Mutational analysis of a minibinder against restriction endonuclease subunit S

The target is restriction endonuclease subunit S from Bacillota, possibly a single domain of it. The site is a largely helical surface that mixes hydrophobic and charged side chains.

Target sequence: MRLEEVASISQGIPLNRIRIKKNMDTRKEDVYSFEKESQILVPLNIEEAEQHIPLAEEDMILLNLTSYRAKKILKEDIGKIVPSNYIIIEIRNKNIVNPDYLEWYMDKSQNFARELHKIKQGSTILSIPINEFRKIKLRLPDIQFQRKVGKINELNRKREELYKEKKELIEKLLITMDEGEH

Starting 66-residue minibinder: MAELVRETYEFVARAPFPPEMKRVMNRVLDDFANATDLTPEEYEVSLEQLQVISELMQDVAAKLAQ

The predicted pose of the binder on its target:
């Protein structure tokens, strides 16, 4: 089956297309990124924007067009603006495709990496053609298998976060001890 | 717990899972084989992952028995 049969595929917004009209009230809004927080000015009432501004929603999967990494939107990311360096994947039916499984598949599977490589080789320019991305063929196991693998992946993400937090605290402790030695 | 961890390593090695998933499963098992530095919260998450791997073992065994 093709990816577009099981998911809606779109792209984030070029940030320079968010127009601020004269005398429009504005606010700072968070921009989605895998790595670092950033903010831009947007209309206070986002409905007043001239273009649709895509916002991160629960269970969206975002594929980074530079690194080709894929991550599912987490609770803390909901409502952030999705910039144009991400493809947005929205699952149509979670009883056919499990979100945590698809995140793992797009991020780690050699089968998906091979399909992605084929469409990159057909391009003379750096980006993935979104219409070719929609046509990527998926071979998905039954939904019960997807749910179990998806659960392992969800828990693996939580485990990595816990490890990172512990490592950061240890690093801060070591720096404090070094500074105090003087 | 050591016997369960050893049996599960053997299952993961022989099972028809993709290499990427085997790597994740082996890291879960490594947590129990080498778990001197886990916080209680890390341990609980890894234990839950081990339970799911055990369910996958049962599913594979059931399919092979048919």
């Amino acid at each position: 089956m093709r990816l577009e049969e099981v998911a809606s595929i779109s792209q984030g917004i070029p940030l320079n297309r968010i127009r601020i009209k004269k005398n429009m009230d504005t606010r700072k809004e968070d921009v989605y990124s895998f790595e670092k927080e950033s903010q831009i000015l947007v209309p206070l009432n986002i409905e007043e924007a001239e273009q649709h501004i895509p916002l991160a929603e629960e269970d969206m999967i975002l594929l980074n067009l530079t690194s080709y990494r894929a991550k599912k939107i987490l609770k803390e990311d909901i409502g952030k603006i999705v910039p144009s360096n991400y493809i947005i994947i929205e699952i149509r039916n979670k009883n056919i495709v499990n979100p945590d499984y698809l995140e793992w598949y797009m991020d780690k599977s050699q089968n998906f990496a091979r399909e992605l490589h084929k469409i990159k080789q057909g391009s003379t320019i750096l980006s993935i053609p979104i219409n070719e991305f929609r046509k990527i063929k998926l071979r998905l196991p039954d939904i019960q298998f997807q749910r179990k693998v998806g659960k392992i992946n969800e828990l693996n993400r939580k485990r990595e976060e816990l490890y990172k937090e512990k490592k950061e605290l240890i690093e801060k402790l070591l720096i404090t001890m070094d500074e105090g030695e003087h | 717990m050591a016997e369960l961890v050893r049996e599960t390593y053997e299952f993961v090695a022989r099972a028809p899972f993709p290499p990427e998933m085997k790597r994740v499963m082996n890291r879960v098992l490594d947590d129990f084989a080498n778990a001197t530095d886990l916080t209680p919260e890390e341990y609980e998450v890894s234990l839950e992952q081990l339970q799911v791997i055990s369910e996958l073992m049962q599913d594979v065994a059931a399919k092979l028995a048919q």

All structures and binding outcomes are computed, and none has been tested experimentally. Each round mutates the template, the best design so far. Cited residues numbered above 100 belong to the target, and all others to the binder.

Round 1. The first mutation is F17→I, and predicted binding worsens. Binder loop residue F17 rests against target F145, whereas the variant cannot be placed reliably. An aromatic ring may suit this contact better than a branched side chain. The starting design remains the template.

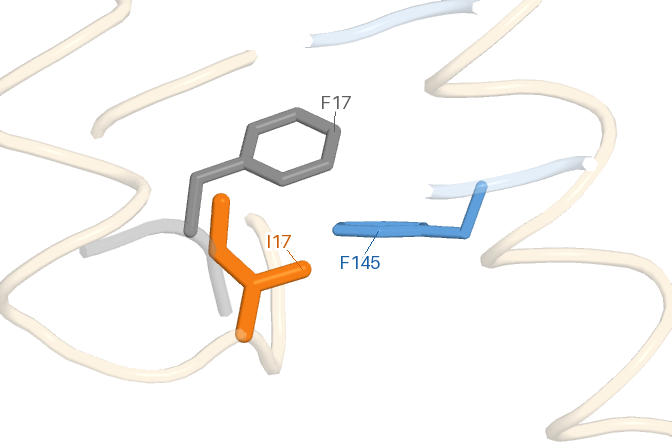
F17→I beside target F145, with the old side chain gray, the new one orange and target residues blue. Here and below, any dashes link polar atoms that lie close in one sampled model; the text follows the consensus of the predictions, so the two can differ.

Round 2. Judged against the template, I53→R confers greatly diminished predicted binding. I53, on helix 3, only grazes target I152, and the variant has no dependable pose. Arginine probably brings too much charge and length to a hydrophobic spot.

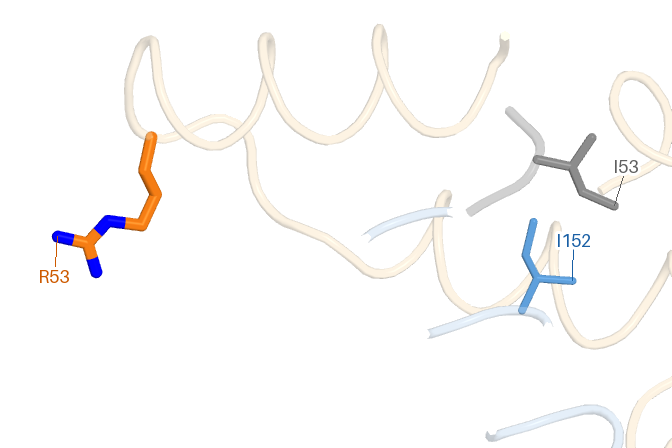
I53→R near target I152, with the variant laid onto the template's pose.

Round 3. The V52→Y variant is predicted to perform worse than the template. V52, on helix 3, lies against target K148 and I152. No convincing complex emerges with tyrosine, which may be too bulky here.

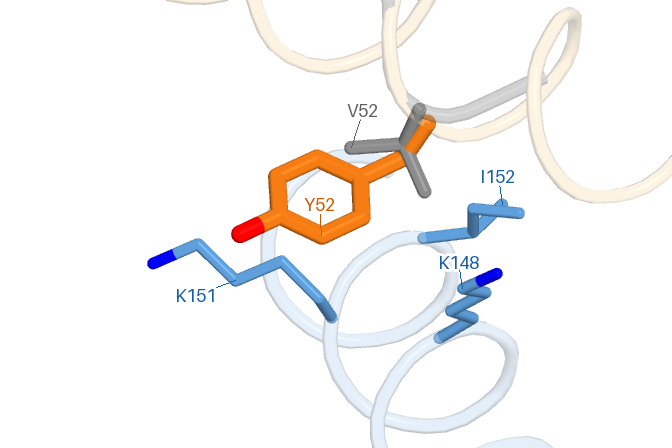
V52→Y with target K148, K151 and I152.

Round 4. With Q49→L, predicted binding improves greatly. On helix 3, Q49 hydrogen-bonds to the backbone of target I152 and touches L155; leucine instead packs against I152, L155 and R159. Binder V52 gains contact with K151, and I53 and L56 with I152, while F17, M21 and V24 lose F145, V149 and N156, respectively. Leucine plausibly completes a hydrophobic stripe that seats helix 3 more closely. This variant becomes the template.

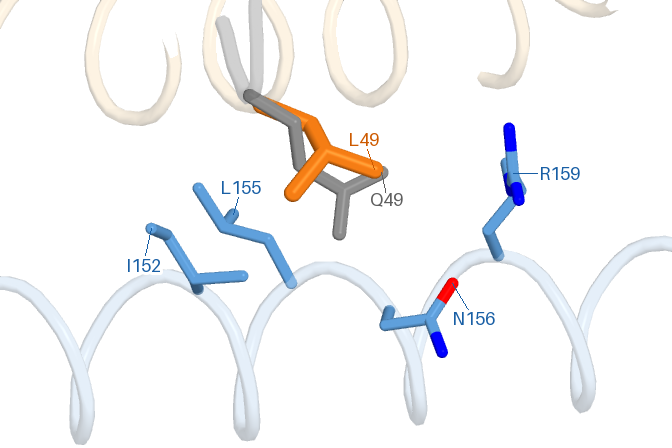
Q49→L with target I152, L155, N156 and R159.

Round 5. Relative to the template, L49→W confers much weaker modelled binding. Tryptophan keeps I152 and L155 and hydrogen-bonds to N156, but loses R159. The salt bridges from binder D31 to R159 and K63 to D142 also disappear, suggesting that the large ring displaces the binder.

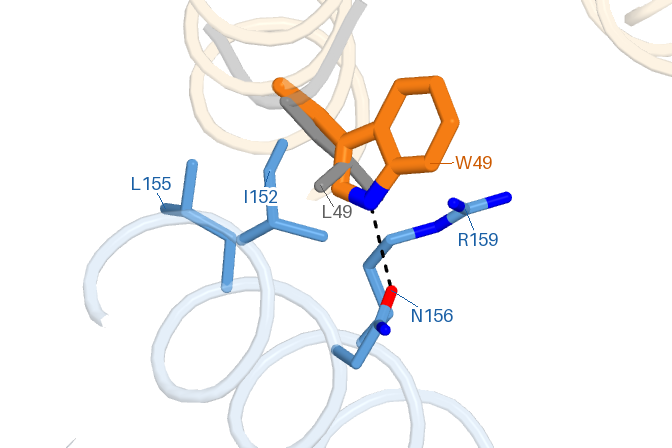
L49→W with target I152, L155, N156 and R159.

Round 6. The F32→Y/L49→D variant performs far worse than the template in the prediction. F32, on helix 2, only brushes target R159, while L49 is central to the interface. The variant has no reliable placement. Burying aspartate beside I152 and L155 is probably costly, but the two effects cannot be separated.

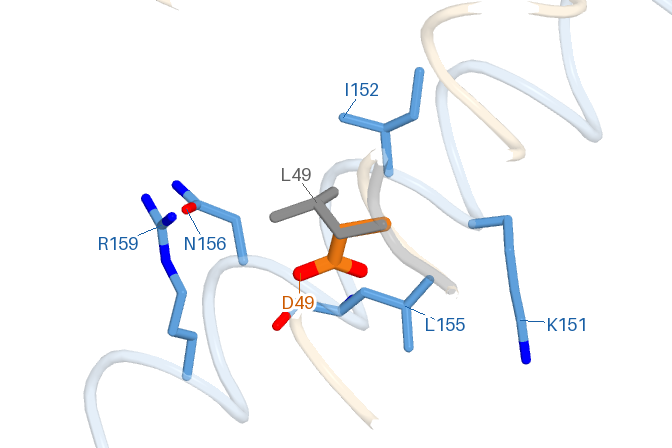
L49→D near target I152, L155 and R159, with the variant laid onto the template's pose.

Round 7. For F32→K, predicted binding worsens sharply. The slight contact of F32 with target R159 does not explain this, and the variant yields no trustworthy complex. The ring may support the binder's own fold.

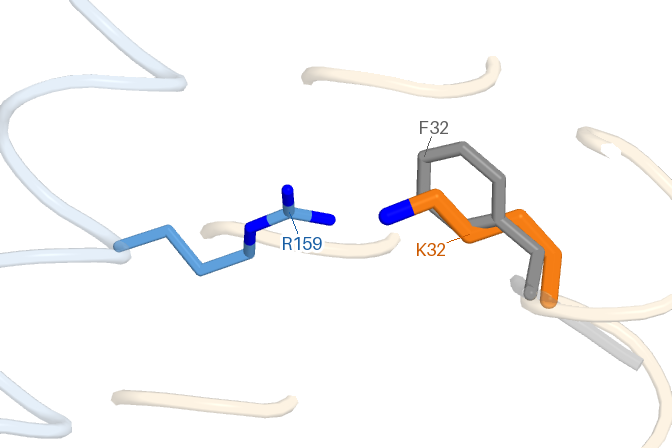
F32→K beside target R159.

Round 8. Judged against the template, D31→Y/V45→E greatly reduces expected binding. The pair removes the helix 2 carboxylate that pairs with target R159 and puts a charge where V45, on helix 3, meets L155, K158, R159 and L162. Either change could explain why the variant finds no settled pose.

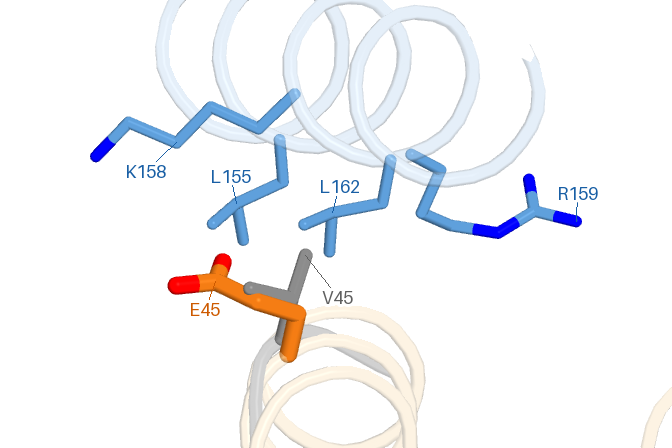
V45→E with target L155, K158, R159 and L162.

Round 9. The L49→I/K63→R variant is computed to perform far worse than the template. I49 retains target L155 and R159 but loses I152, as does binder L56, and V52 loses K151. R63, late in helix 3, keeps the D142 salt bridge and adds F145. Looser central packing may contribute, although neither mutation is isolated here.

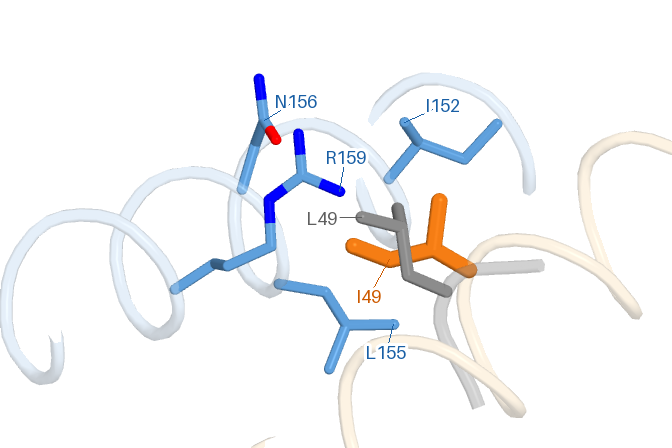
L49→I with target I152, L155, N156 and R159.

Round 10. With E41→Y/L56→A, both on helix 3, predicted binding worsens. Tyrosine lies against target K158 and L162 but cannot form the salt bridge that E41 makes with K158. Alanine scarcely reaches F145, K148 and I152, which L56 covers, and V45 loses L155 and R159. Lost charge pairing, lost hydrophobic bulk or both may be responsible.

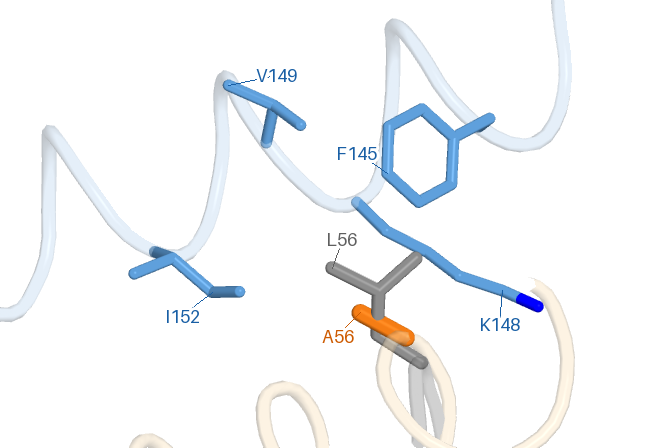
L56→A with target F145, K148, V149 and I152.

Round 11. Compared with the template, E41→R confers essentially no change in predicted binding. Arginine keeps the L162 contact and pairs with target E165 in place of K158, so either charge apparently finds a partner here. The template retains E41.

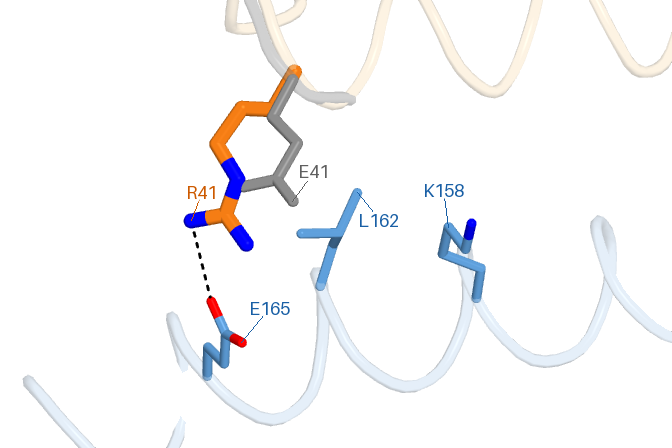
E41→R with target K158, L162 and E165.

Round 12. The M25→Q/E42→L variant is predicted to perform far better than the template. Position 25, on helix 2, makes no persistent target contact before or after. On helix 3, E42 touches L162 and forms a salt bridge with K166, whereas L42 nestles against R159, L162 and Y163. In the adjoining binder loop, the D37 backbone now hydrogen-bonds to K166 and L38 meets Y163; L49 also gains N156. Extended hydrophobic packing is the likelier cause, though Q25 may contribute. Both mutations enter the template.

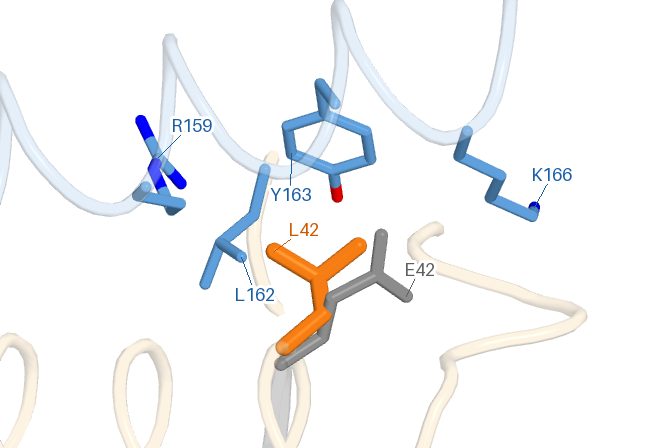
E42→L with target R159, L162, Y163 and K166.

Round 13. For L42→E/S46→A, modelled binding worsens greatly. Glutamate recovers the K166 salt bridge but gives up R159 and Y163, while alanine loses the faint contact of S46 with R159. L38 also leaves Y163, and L49 leaves N156. Since Q25 is still present, the result points toward position 42, although S46→A may share the cost.

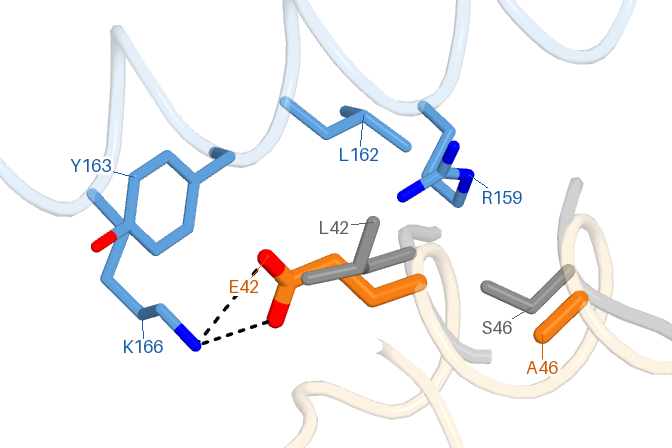
L42→E/S46→A with target R159, L162, Y163 and K166.

Round 14. Judged against the template, L42→I leaves predicted binding about the same. Isoleucine keeps L162 and Y163 but not R159. The binder T36 backbone gains a hydrogen bond to Y163, while the D37–K166, L38–Y163 and E41–K158 contacts lapse. Hydrophobic character seems to matter more here than exact shape. L42 is retained.

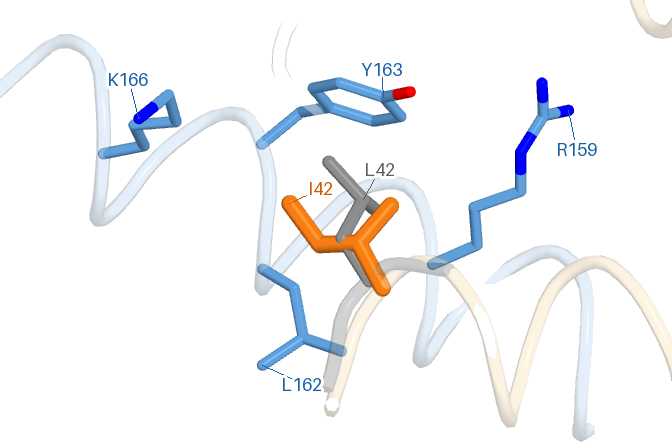
L42→I with target R159, L162, Y163 and K166.

Round 15. The L49→F/E55→Q variant is expected to perform far worse than the template. Phenylalanine keeps I152, L155 and N156 and adds R159, while position 55, also on helix 3, only skims K148 in either form. The E41–K158, L42–R159 and V45–L155 contacts are lost. The ring may wedge the helix away, but an effect of E55→Q is not excluded.

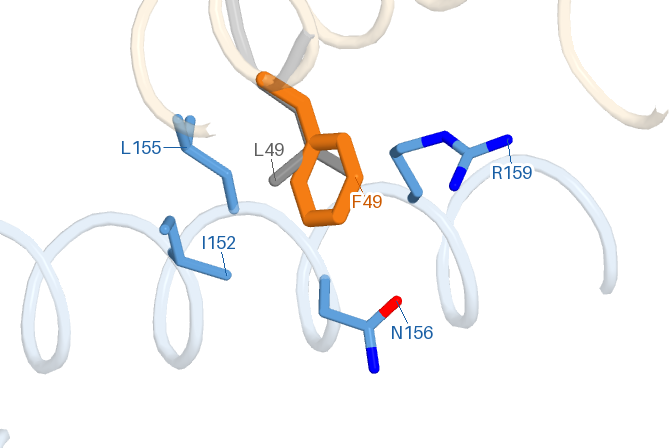
L49→F with target I152, L155, N156 and R159.

Round 16. With V45→Q/S46→Q, predicted binding falls steeply. V45 fits among target L155, K158, R159 and L162, and S46 just reaches R159; the variant cannot be positioned with confidence. Longer polar side chains may crowd this close approach, though their separate effects are unknown.

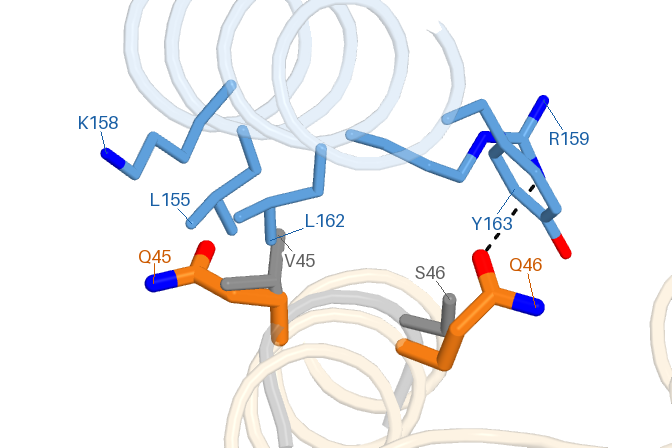
V45→Q/S46→Q with target L155, K158, R159, L162 and Y163.

Round 17. Relative to the template, K63→R confers greatly diminished computed binding. Arginine preserves the D142 salt bridge and adds F145. Binder V60 also gains F145 and L56 gains V149, while L38 loses Y163. These contacts do not explain so large a decline. The result does caution against blaming isoleucine for round 9.

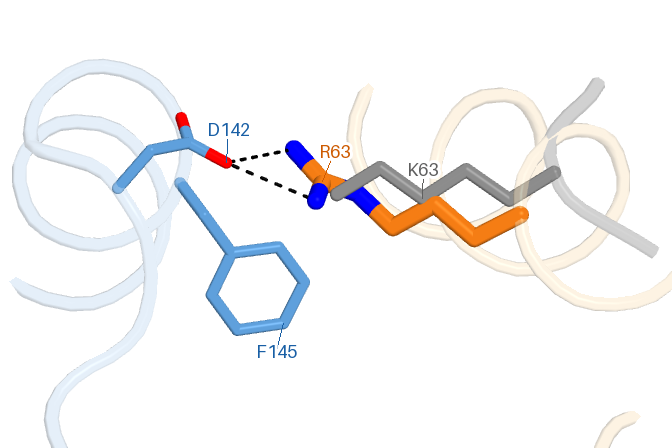
K63→R with target D142 and F145.

Round 18. The L49→N variant is predicted to perform far worse than the template. Asparagine touches L155 and R159 but loses I152 and N156. Because it is close to leucine in size, its polarity is the probable liability. L49 is retained.

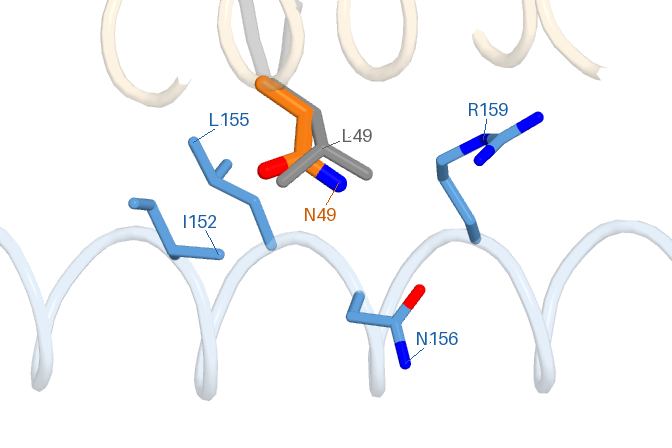
L49→N with target I152, L155, N156 and R159.

The best design overall comes from round 12 and carries M25→Q/E42→L/Q49→L. It has a confidently modelled interface and is predicted to bind far better than the starting design.

Final sequence: MAELVRETYEFVARAPFPPEMKRVQNRVLDDFANATDLTPELYEVSLELLQVISELMQDVAAKLAQ

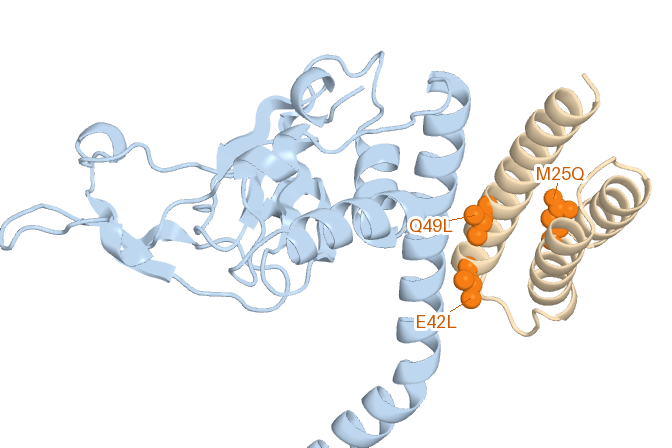
The final complex, with the target pale blue, the binder pale orange and the M25→Q/E42→L/Q49→L side chains as orange spheres.

The predictions favor an aliphatic stripe along binder helix 3, formed by L42, V45, L49, V52, I53 and L56, that covers the target from F145 to Y163. At position 49, leucine is strongly preferred to polar glutamine or asparagine and to bulky tryptophan. Position 42 accepts leucine or isoleucine against L162 and Y163, apparently in preference to a salt-bridging glutamate. Compact valine at 45 and leucine at 56 appear worth keeping, although that evidence comes from paired mutations.

Around the stripe, binder D31, E48, D59 and K63 pair with target R159, K151, K148 and D142, respectively, and position 41 tolerates either glutamate or arginine. The predictions favor keeping F32 and K63, and they disfavor charged, polar or large aromatic side chains within the stripe, even where these add a hydrogen bond or a new contact.